Designing an antibody Fv against a DUF4160 domain protein

A binder at this site on a DUF4160 domain-containing protein from Pseudomonadota had to cover a hydrophobic helical surface while accommodating the lysine, arginine and glutamate set within it. Beside that surface, strands and loops presented a mix of aromatic rings and polar groups.

Target sequence: MPTISMFYGIVIRLYFYDDERYKLPHIHAKYQDHEASFSILDGTVLSGSIPVPKTRLVQAWIEIHRESL

Starting Fv: VH: EVQLVESGGGLVQPGGSLRLSCAASGFDFSKYLMNWVRQAPGKGLEWVGEIFGKDFHYTTHYAESVKGRFTISRDDSKNSLYLQMNSLKTEDTAVYYCARGFDFEAPGYYSDYGLDPWGQGTTVTVSS VL: DIVMTQTPLSLSVTPGQPASISCKSSQSLLYVDSDGLLNWVLQKPGQSPQRLIYEASKRDSGVPDRFSGSGSGTDFTLKISRVEAEDVGVYYCMQSLERPTFGQGTKLEIK

Predicted complex (target, then binder):
Amino acid sequence: MPTISMFYGIVIRLYFYDDERYKLPHIHAKYQDHEASFSILDGTVLSGSIPVPKTRLVQAWIEIHRESL
Amino acid sequence: EVQLVESGGGLVQPGGSLRLSCAASGFDFSKYLMNWVRQAPGKGLEWVGEIFGKDFHYTTHYAESVKGRFTISRDDSKNSLYLQMNSLKTEDTAVYYCARGFDFEAPGYYSDYGLDPWGQGTTVTVSS
Amino acid sequence: DIVMTQTPLSLSVTPGQPASISCKSSQSLLYVDSDGLLNWVLQKPGQSPQRLIYEASKRDSGVPDRFSGSGSGTDFTLKISRVEAEDVGVYYCMQSLERPTFGQGTKLEIK
């Protein structure tokens, strides 16, 4: 699960090994003591939570980088 | 003092185009998500769209009612937000407001900041 | 889209009396430790909208303490403990959990 980006206090990792909990590869975003998982396909929050402004930043990041993922 | 001032409204025929501007002052414009919201005569408020900053390639999102016809842009060097409106329809008649969204850098533990402040609005009338 | 439903759509209040406006969302607005990402916005006659309350219950700077917000999840209330003439206008609730959506507005008038 390598760190693939960091911005505005957010750490982004790809996560492939827990497919039974999530059917698709997904993004983990960590912000301080909080974390959330995001669908790469549409950017929806799959589990957990981080503050809404940070959620919107992660979703925008996924949108502009989706083809590279 | 934080201010947003819209301009560029006017009378236009259906199918026409118009460009609105929003001049920002009193804050670091480049650090904020910016929004357009409109209000048809005698009606409530309707979100039109938003634009992110440079680090997110100025990505934009729109309400379905305007998608494909409206384009939001910004010029951070001029502290200015723009709304290009094409293929205008009579239902686009409204007062158009710019509104400041969240600070990209803010430590957002417990809140988004919503839309604050709002500009004074500029009126667009689409009529034959 | 998250649908926001306000009641009543119109209020007529004697000066000095309390007023209460309800807002219901089609989805929970709970987020992290917040009771809800729900804002109250006032548009006074002839003016642009101004935010009064954010995160369901937090007043913006300069907003009188006679305004209070409460509620959680899907049900929210704005109360004015003693209505004054300057409080007239249209009150909107707005969710900020995702792309903003607004209630229909509640017009407050003085009797």
């Amino acid at each position: 699960m390598p760190t693939i980006s960091m911005f505005y206090g957010i750490v982004i990792r790809l996560y492939f090994y827990d497919d039974e909990r999530y059917k698709l590869p997904h993004i983990h975003a960590k912000y301080q003591d909080h974390e959330a998982s995001f669908s790469i396909l549409d950017g929806t929050v799959l589990s957990g939570s981080i503050p809404v402004p940070k959620t919107r930043l992660v979703q925008a990041w996924i949108e502009i980088h989706r083809e590279s993922l | 003092e934080v201010q947003l001032v819209e301009s560029g409204g006017g009378l236009v025929q259906p199918g026409g185009s118009l460009r609105l501007s929003c001049a920002a002052s009193g804050f670091d414009f480049s650090k904020y998500l910016m929004n357009w919201v409109r209000q048809a005569p005698g009606k409530g408020l309707e979100w039109v769209g938003e634009i992110f900053g440079k680090d997110f390639h100025y990505t934009t999102h729109y309400a379905e009612s305007v998608k494909g016809r409206f384009t939001i842009s910004r010029d951070d060097s001029k502290n200015s937000l723009y709304l290009q409106m094409n293929s205008l329809k009579t239902e686009d008649t409204a007062v158009y407001y710019c509104a400041r969204g969240f600070d990209f850098e803010a430590p957002g533990y417990y809140s988004d900041y919503g839309l604050d402040p709002w500009g004074q609005g500029t009126t667009v009338t689409v009529s034959s | 889209d998250i649908v926001m439903t306000q009641t009543p759509l119109s209020l007529s209040v004697t000066p000095g009396q309390p007023a209460s406006i309800s807002c219901k969302s089609s989805q929970s607005l709970l987020y992290v430790d917040s009771d809800g990402l729900l804002n109250w916005v006032l548009q006074k006659p002839g003016q642009s909208p101004q935010r009064l309350i954010y995160e369901a219950s937090k007043r913006d700077s300069g907003v009188p303490d006679r305004f209070s917000g409460s509620g959680s999840g899907t049900d929210f209330t704005l109360k004015i403990s003693r209505v004054e003439a300057e409080d007239v206008g249209v009150y909107y609730c707005m969710q900020s959990l995702e792309r903003p959506t607004f209630g229909q507005g509640t017009k407050l008038e003085i009797k």

All structures and binding changes here were computed by a model that scored predicted interfaces, and none was measured. Numbering is sequential along each chain and follows no antibody scheme. Binder residues are marked heavy or light, and each variant was built on the incumbent, the best design up to that point.

Heavy Y109->F removed the hydroxyl from a CDR-H3 tyrosine that only grazed target Q32 and P51. The score was essentially unchanged, and the starting design stayed the incumbent. The phenylalanine packed against target Y31, H34 and P51, but the added contact brought no predicted benefit.

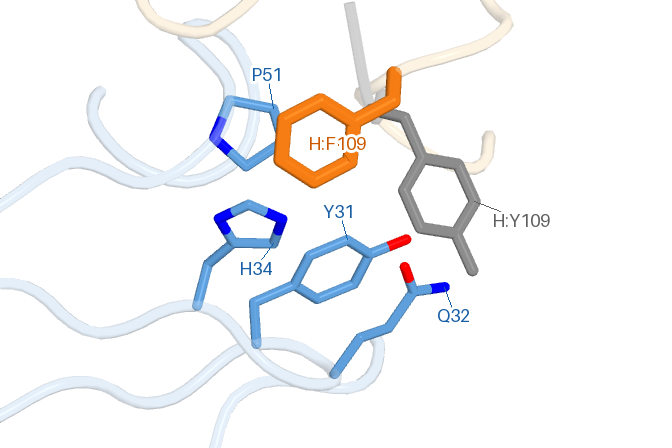
Heavy Y109->F is shown with the old side chain gray, the new one orange, and target Y31, Q32, H34 and P51 blue. Here and below, any dashes link polar atoms that lie close in one sampled model; a bond that most other predictions lack is treated as absent in the text.

Heavy G108->L/light R99->D changed a CDR-H3 glycine at the edge of target Y31, P51 and K54, and a CDR-L3 arginine that brushed target R56. The variant was inferior by the score. It could not be placed confidently, leaving open whether added bulk or charge reversal was responsible.

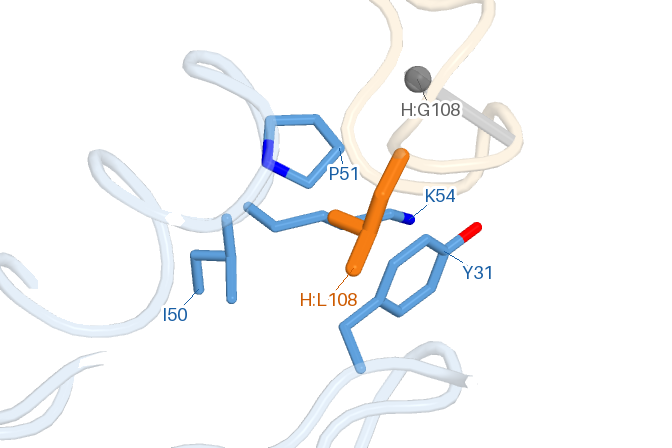
Heavy G108->L is laid onto the earlier design's pose, near target Y31, I50, P51 and K54.

Heavy H57->F/heavy Y109->V replaced a CDR-H2 histidine resting on target I64 and the tyrosine near target Q32 and P51. The pair was computed to be unfavorable. No reliable complex emerged to show why.

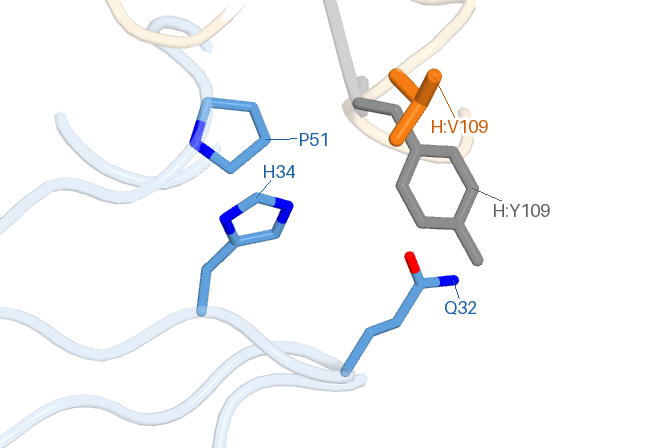
Heavy Y109->V appears with target Q32, H34 and P51.

Heavy T59->K/heavy A106->D altered a CDR-H2 threonine hydrogen-bonded to target E63 and a CDR-H3 alanine whose backbone bonded to target K54. Predicted affinity held about level, so the incumbent stood. The lysine formed a salt bridge with target E63 and lay against I64, while the aspartate kept the backbone bond. The cost of desolvating the charges may have offset the new ion pair.

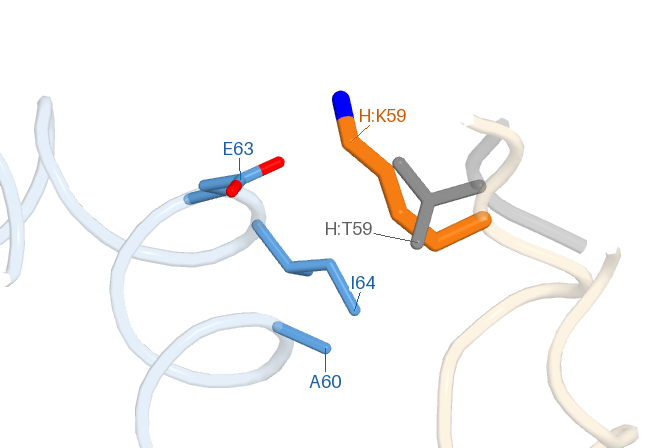
Heavy T59->K is drawn with target A60, E63 and I64.

Heavy F102->R/light V32->F changed a CDR-H3 ring lying across target P53, R56 and L57, and a CDR-L1 valine with no consistent contact. These edits were expected to reduce affinity. The binding geometry was uncertain, but an arginine would plausibly sacrifice nonpolar packing and repel target R56.

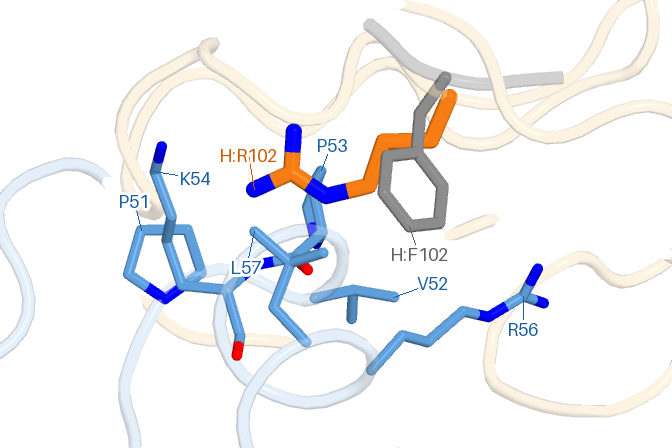
Heavy F102->R is laid onto the earlier design's pose, beside target P53, K54, R56 and L57.

Heavy F56->H/heavy F102->V edited that same CDR-H3 ring and a CDR-H2 phenylalanine nestled among target F7, Y8, L57, A60 and W61. By the score, the result was inferior. No dependable pose was found, although smaller or more polar side chains would probably cover these hydrophobic patches less well.

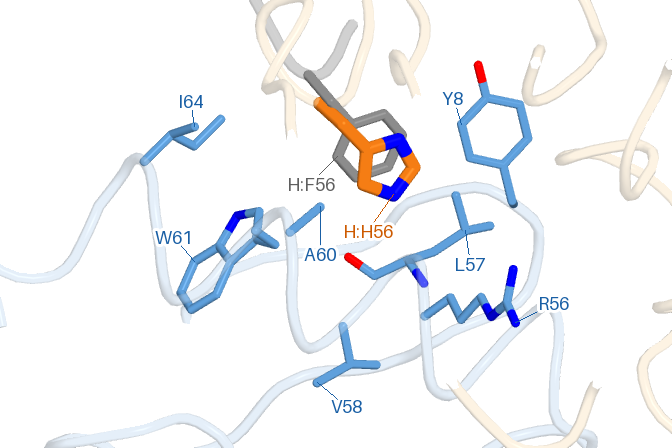
Heavy F56->H is laid onto the earlier design's pose, among target Y8, L57, A60 and W61.

Light Y31->D replaced a CDR-L1 tyrosine that covered target I50, P51 and V52 and hydrogen-bonded to the I50 backbone. The edit was expected to enhance affinity, and this variant became the incumbent. The aspartate bonded to the backbone of target V52 and still touched P51 and V52, while light V32 now reached target H34, S49 and P51. A carboxylate suits an exposed backbone NH, and the shorter side chain may have let the loop settle closer.

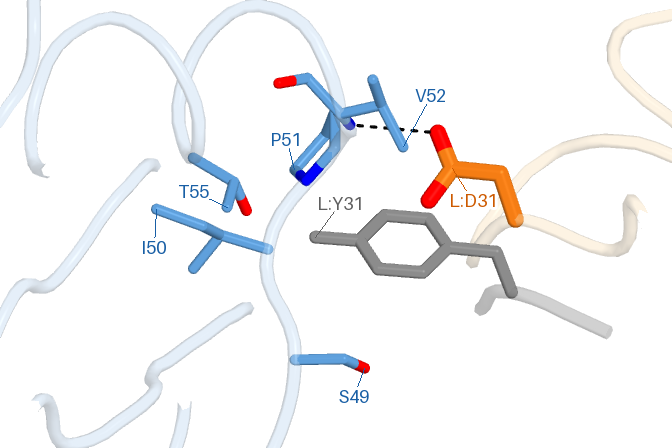
Light Y31->D appears beside target I50, P51 and V52.

Heavy Y109->F/heavy Y113->L changed two CDR-H3 tyrosines, the first now without a stable contact and the second resting on target P53. The variant was superior by the score, and both edits were kept. Heavy F109 packed against target Y31, Q32, H34 and P51, and heavy L113 against target V52 and P53, though light V32 lost target H34 and S49. Better nonpolar fit was a likely cause. Since heavy Y109->F alone had been neutral, the gain presumably involved the leucine or the altered light chain.

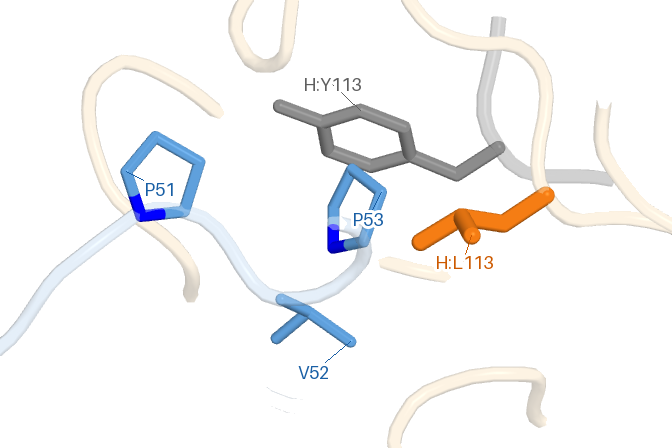
Heavy Y113->L is shown with target P51, V52 and P53.

Heavy G108->D/light L37->A altered the glycine, whose backbone now bonded to target Y31, and a CDR-L1 leucine touching target V52. The combination was computed to be strongly unfavorable. The aspartate only skimmed target Y31, and the alanine made no lasting contact, so either loss could have contributed.

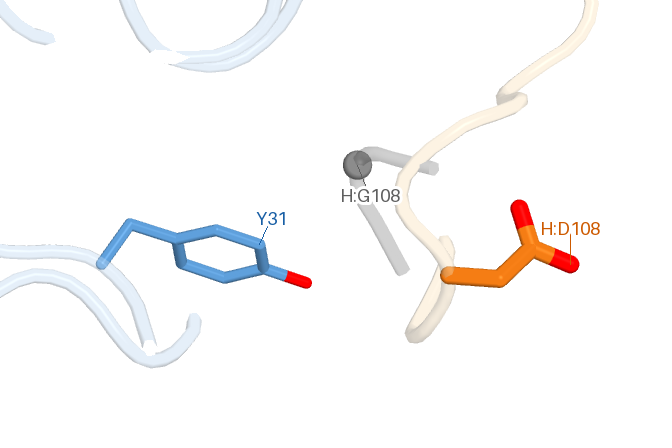
Heavy G108->D is shown near target Y31, with the old binder laid onto the new pose.

Heavy F56->Y/heavy G108->Y put tyrosines in place of the ring among target F7, Y8, L57, A60 and W61 and the glycine bonded to target Y31. Affinity was expected to fall sharply. Crowding at either site was plausible, but there was no trustworthy structure to confirm it.

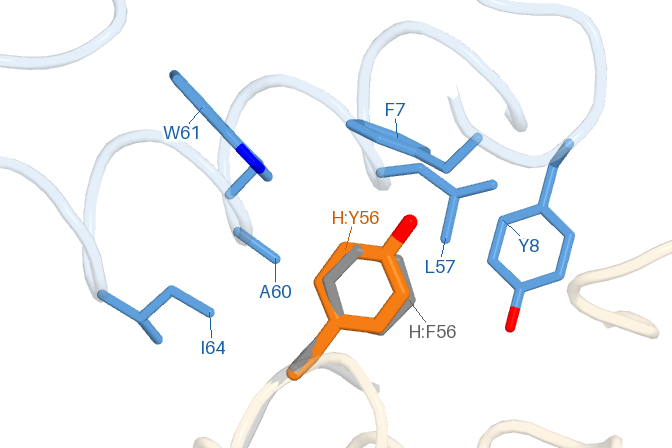
Heavy F56->Y is drawn among target F7, Y8, L57, A60 and W61.

Light V32->I/light D35->P changed a valine loosely adjoining target H34, S49, I50 and P51, and a CDR-L1 aspartate with no regular target partner. The pair was computed to be favorable and was carried forward. Isoleucine packed against all of those residues, while proline made no steady contact. The extra carbon may have filled a gap, and proline may have stiffened the loop.

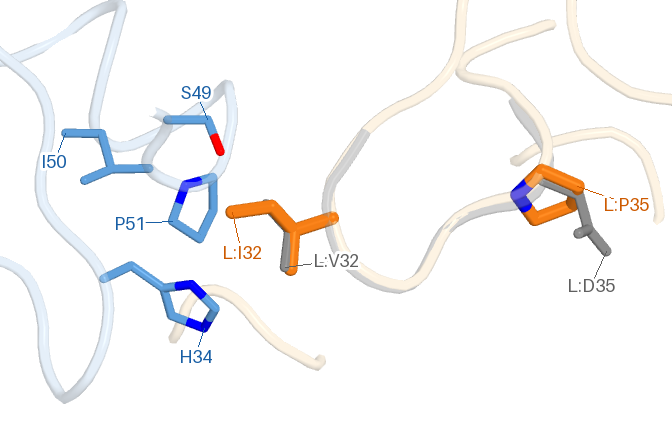
Light V32->I/light D35->P appears with target H34, S49, I50 and P51.

Heavy F104->A/light I32->L replaced a CDR-H3 ring lying on target Y8 and L57, and the isoleucine covering target H34 and S49 through P51. This variant was inferior by the score. Alanine kept only faint contact, leucine missed target S49, and heavy T59 lost target E63 and I64, although heavy F56 reached target I64. Reduced packing was the likely cost.

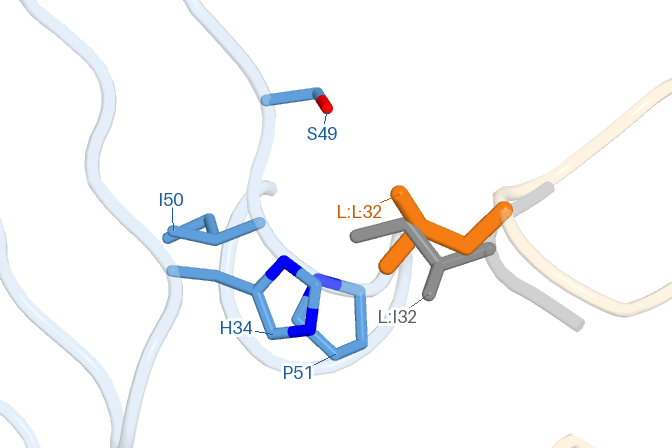
Light I32->L is shown beside target H34, S49, I50 and P51.

Heavy G108->S/light S96->I edited the glycine bonded to target Y31 and a CDR-L3 serine grazing target V52. The computed effect was about neutral, and neither edit was kept. Heavy S108 preserved the backbone bond and packed against target Y31 and P51, suggesting room for a small side chain, while light I96 stayed peripheral. Heavy F52 gained target L57, but heavy S111 lost target P53 and heavy L113 lost target V52.

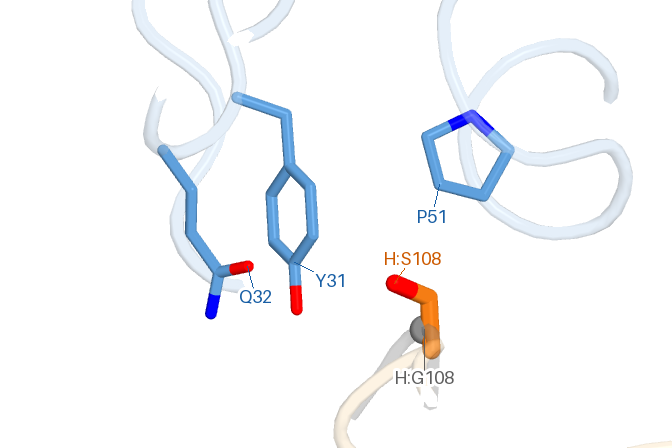
Heavy G108->S is drawn with target Y31, Q32 and P51.

Heavy L33->E/heavy F52->Q changed a CDR-H1 leucine just reaching target R56 and a CDR-H2 ring covering target A60. The result was far inferior by the score. Its placement was unresolved, but two polar replacements may have stripped hydrophobic cover from the helix.

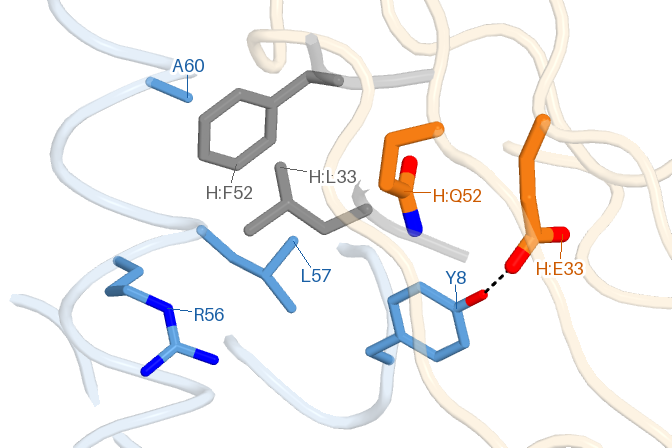
Heavy L33->E/heavy F52->Q appears with target Y8, R56, L57 and A60.

Heavy L33->F/heavy H57->Y enlarged the leucine near target R56 and the histidine on target I64. These edits were expected to reduce affinity greatly. The phenylalanine met target L57 and the tyrosine kept I64, but heavy F56 traded target W61 for I64, and heavy T59 lost target E63 and I64. The larger rings may have displaced CDR-H2.

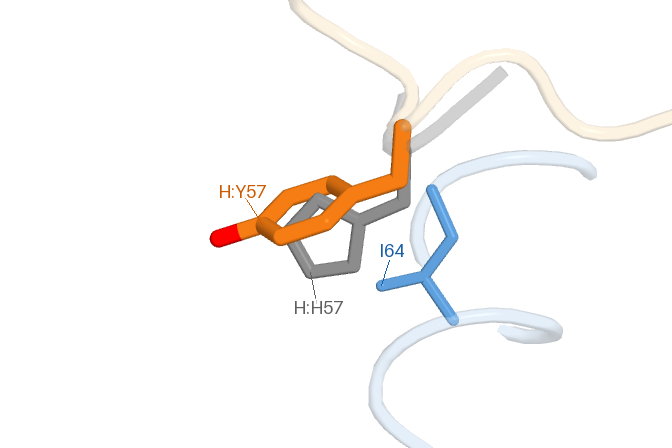
Heavy H57->Y is shown with target I64.

Heavy P107->D/light E98->G replaced a CDR-H3 proline in slight contact with target Y31 and a CDR-L3 glutamate at the fringe of target R56. Superior by the score, this variant became the incumbent. The aspartate hydrogen-bonded to target Y31, while the glycine stayed marginal. The new bond offered a plausible reason, though neither edit was tested alone.

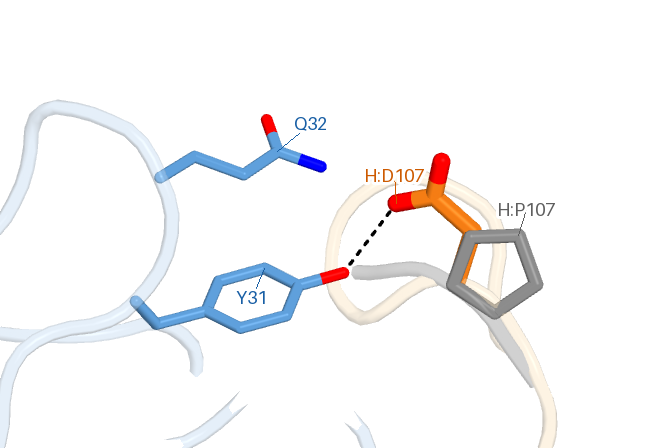
Heavy P107->D is drawn beside target Y31 and Q32.

Heavy L33->D/heavy E50->Q altered the leucine near target R56 and the CDR-H2 glutamate salt-bridged to that arginine. The pair was computed to be unfavorable. Neither new residue held a contact, and target R56 bonded instead to the backbones of light S96 and G98. Heavy T59 also lost target I64, and heavy F104 lost target L57. Neutral backbone groups probably compensated poorly for the carboxylate.

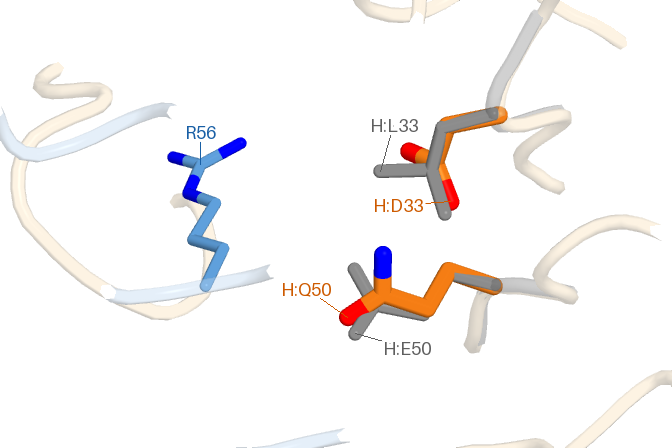
Heavy L33->D/heavy E50->Q appears with target R56.

Heavy F104->E/heavy S111->N changed the ring on target Y8 and L57 and a CDR-H3 serine against target P53. Affinity was expected to drop. Glutamate retained only target L57, asparagine had no steady partner, and heavy T59 again lost target E63 and I64 as heavy F56 reached the latter. As with alanine, removing the ring seemed to disturb more than its own patch.

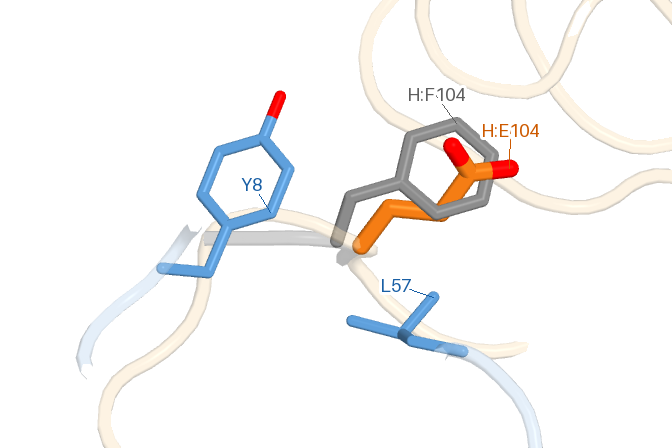
Heavy F104->E is shown near target Y8 and L57.

The best design overall carried heavy P107->D/Y109->F/Y113->L and light Y31->D/V32->I/D35->P/E98->G. It was far superior to the start by the score, and its interface was predicted with confidence.

Final Fv: VH: EVQLVESGGGLVQPGGSLRLSCAASGFDFSKYLMNWVRQAPGKGLEWVGEIFGKDFHYTTHYAESVKGRFTISRDDSKNSLYLQMNSLKTEDTAVYYCARGFDFEADGFYSDLGLDPWGQGTTVTVSS VL: DIVMTQTPLSLSVTPGQPASISCKSSQSLLDIDSPGLLNWVLQKPGQSPQRLIYEASKRDSGVPDRFSGSGSGTDFTLKISRVEAEDVGVYYCMQSLGRPTFGQGTKLEIK

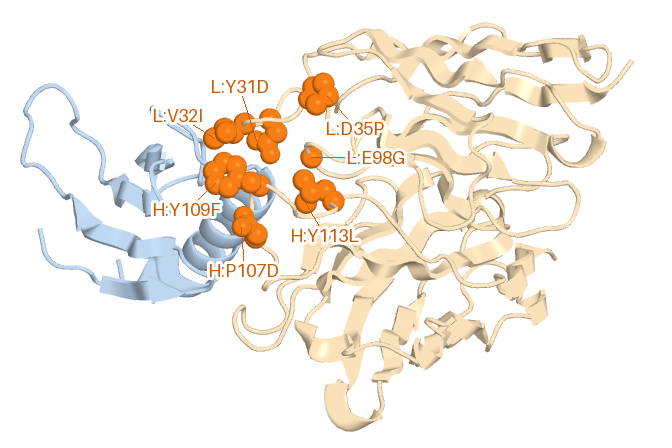
The whole final complex is shown with the target pale blue, the binder pale orange, and side chains that differ from the start as orange spheres.

The predictions favored an aromatic core of heavy F52, F56, F102 and F104 over the target surface around Y8, L57, A60 and W61. They also favored nonpolar side chains at heavy F109 and L113 and light I32 and L37, around target H34 and P51 through P53. Preferred polar groups had definite partners: heavy E50 with target R56, heavy T59 and H61 with target E63, heavy D107 with target Y31, and light D31 with the target V52 backbone. Heavy position 108 did best small and uncharged.

The predictions argued against shrinking the core rings or making them polar, putting bulk or charge at heavy 108, neutralizing heavy E50, and enlarging heavy H57. Every variant that replaced heavy L33 also fared worse. These cautions all came from paired edits, so the share of any single position remained an inference.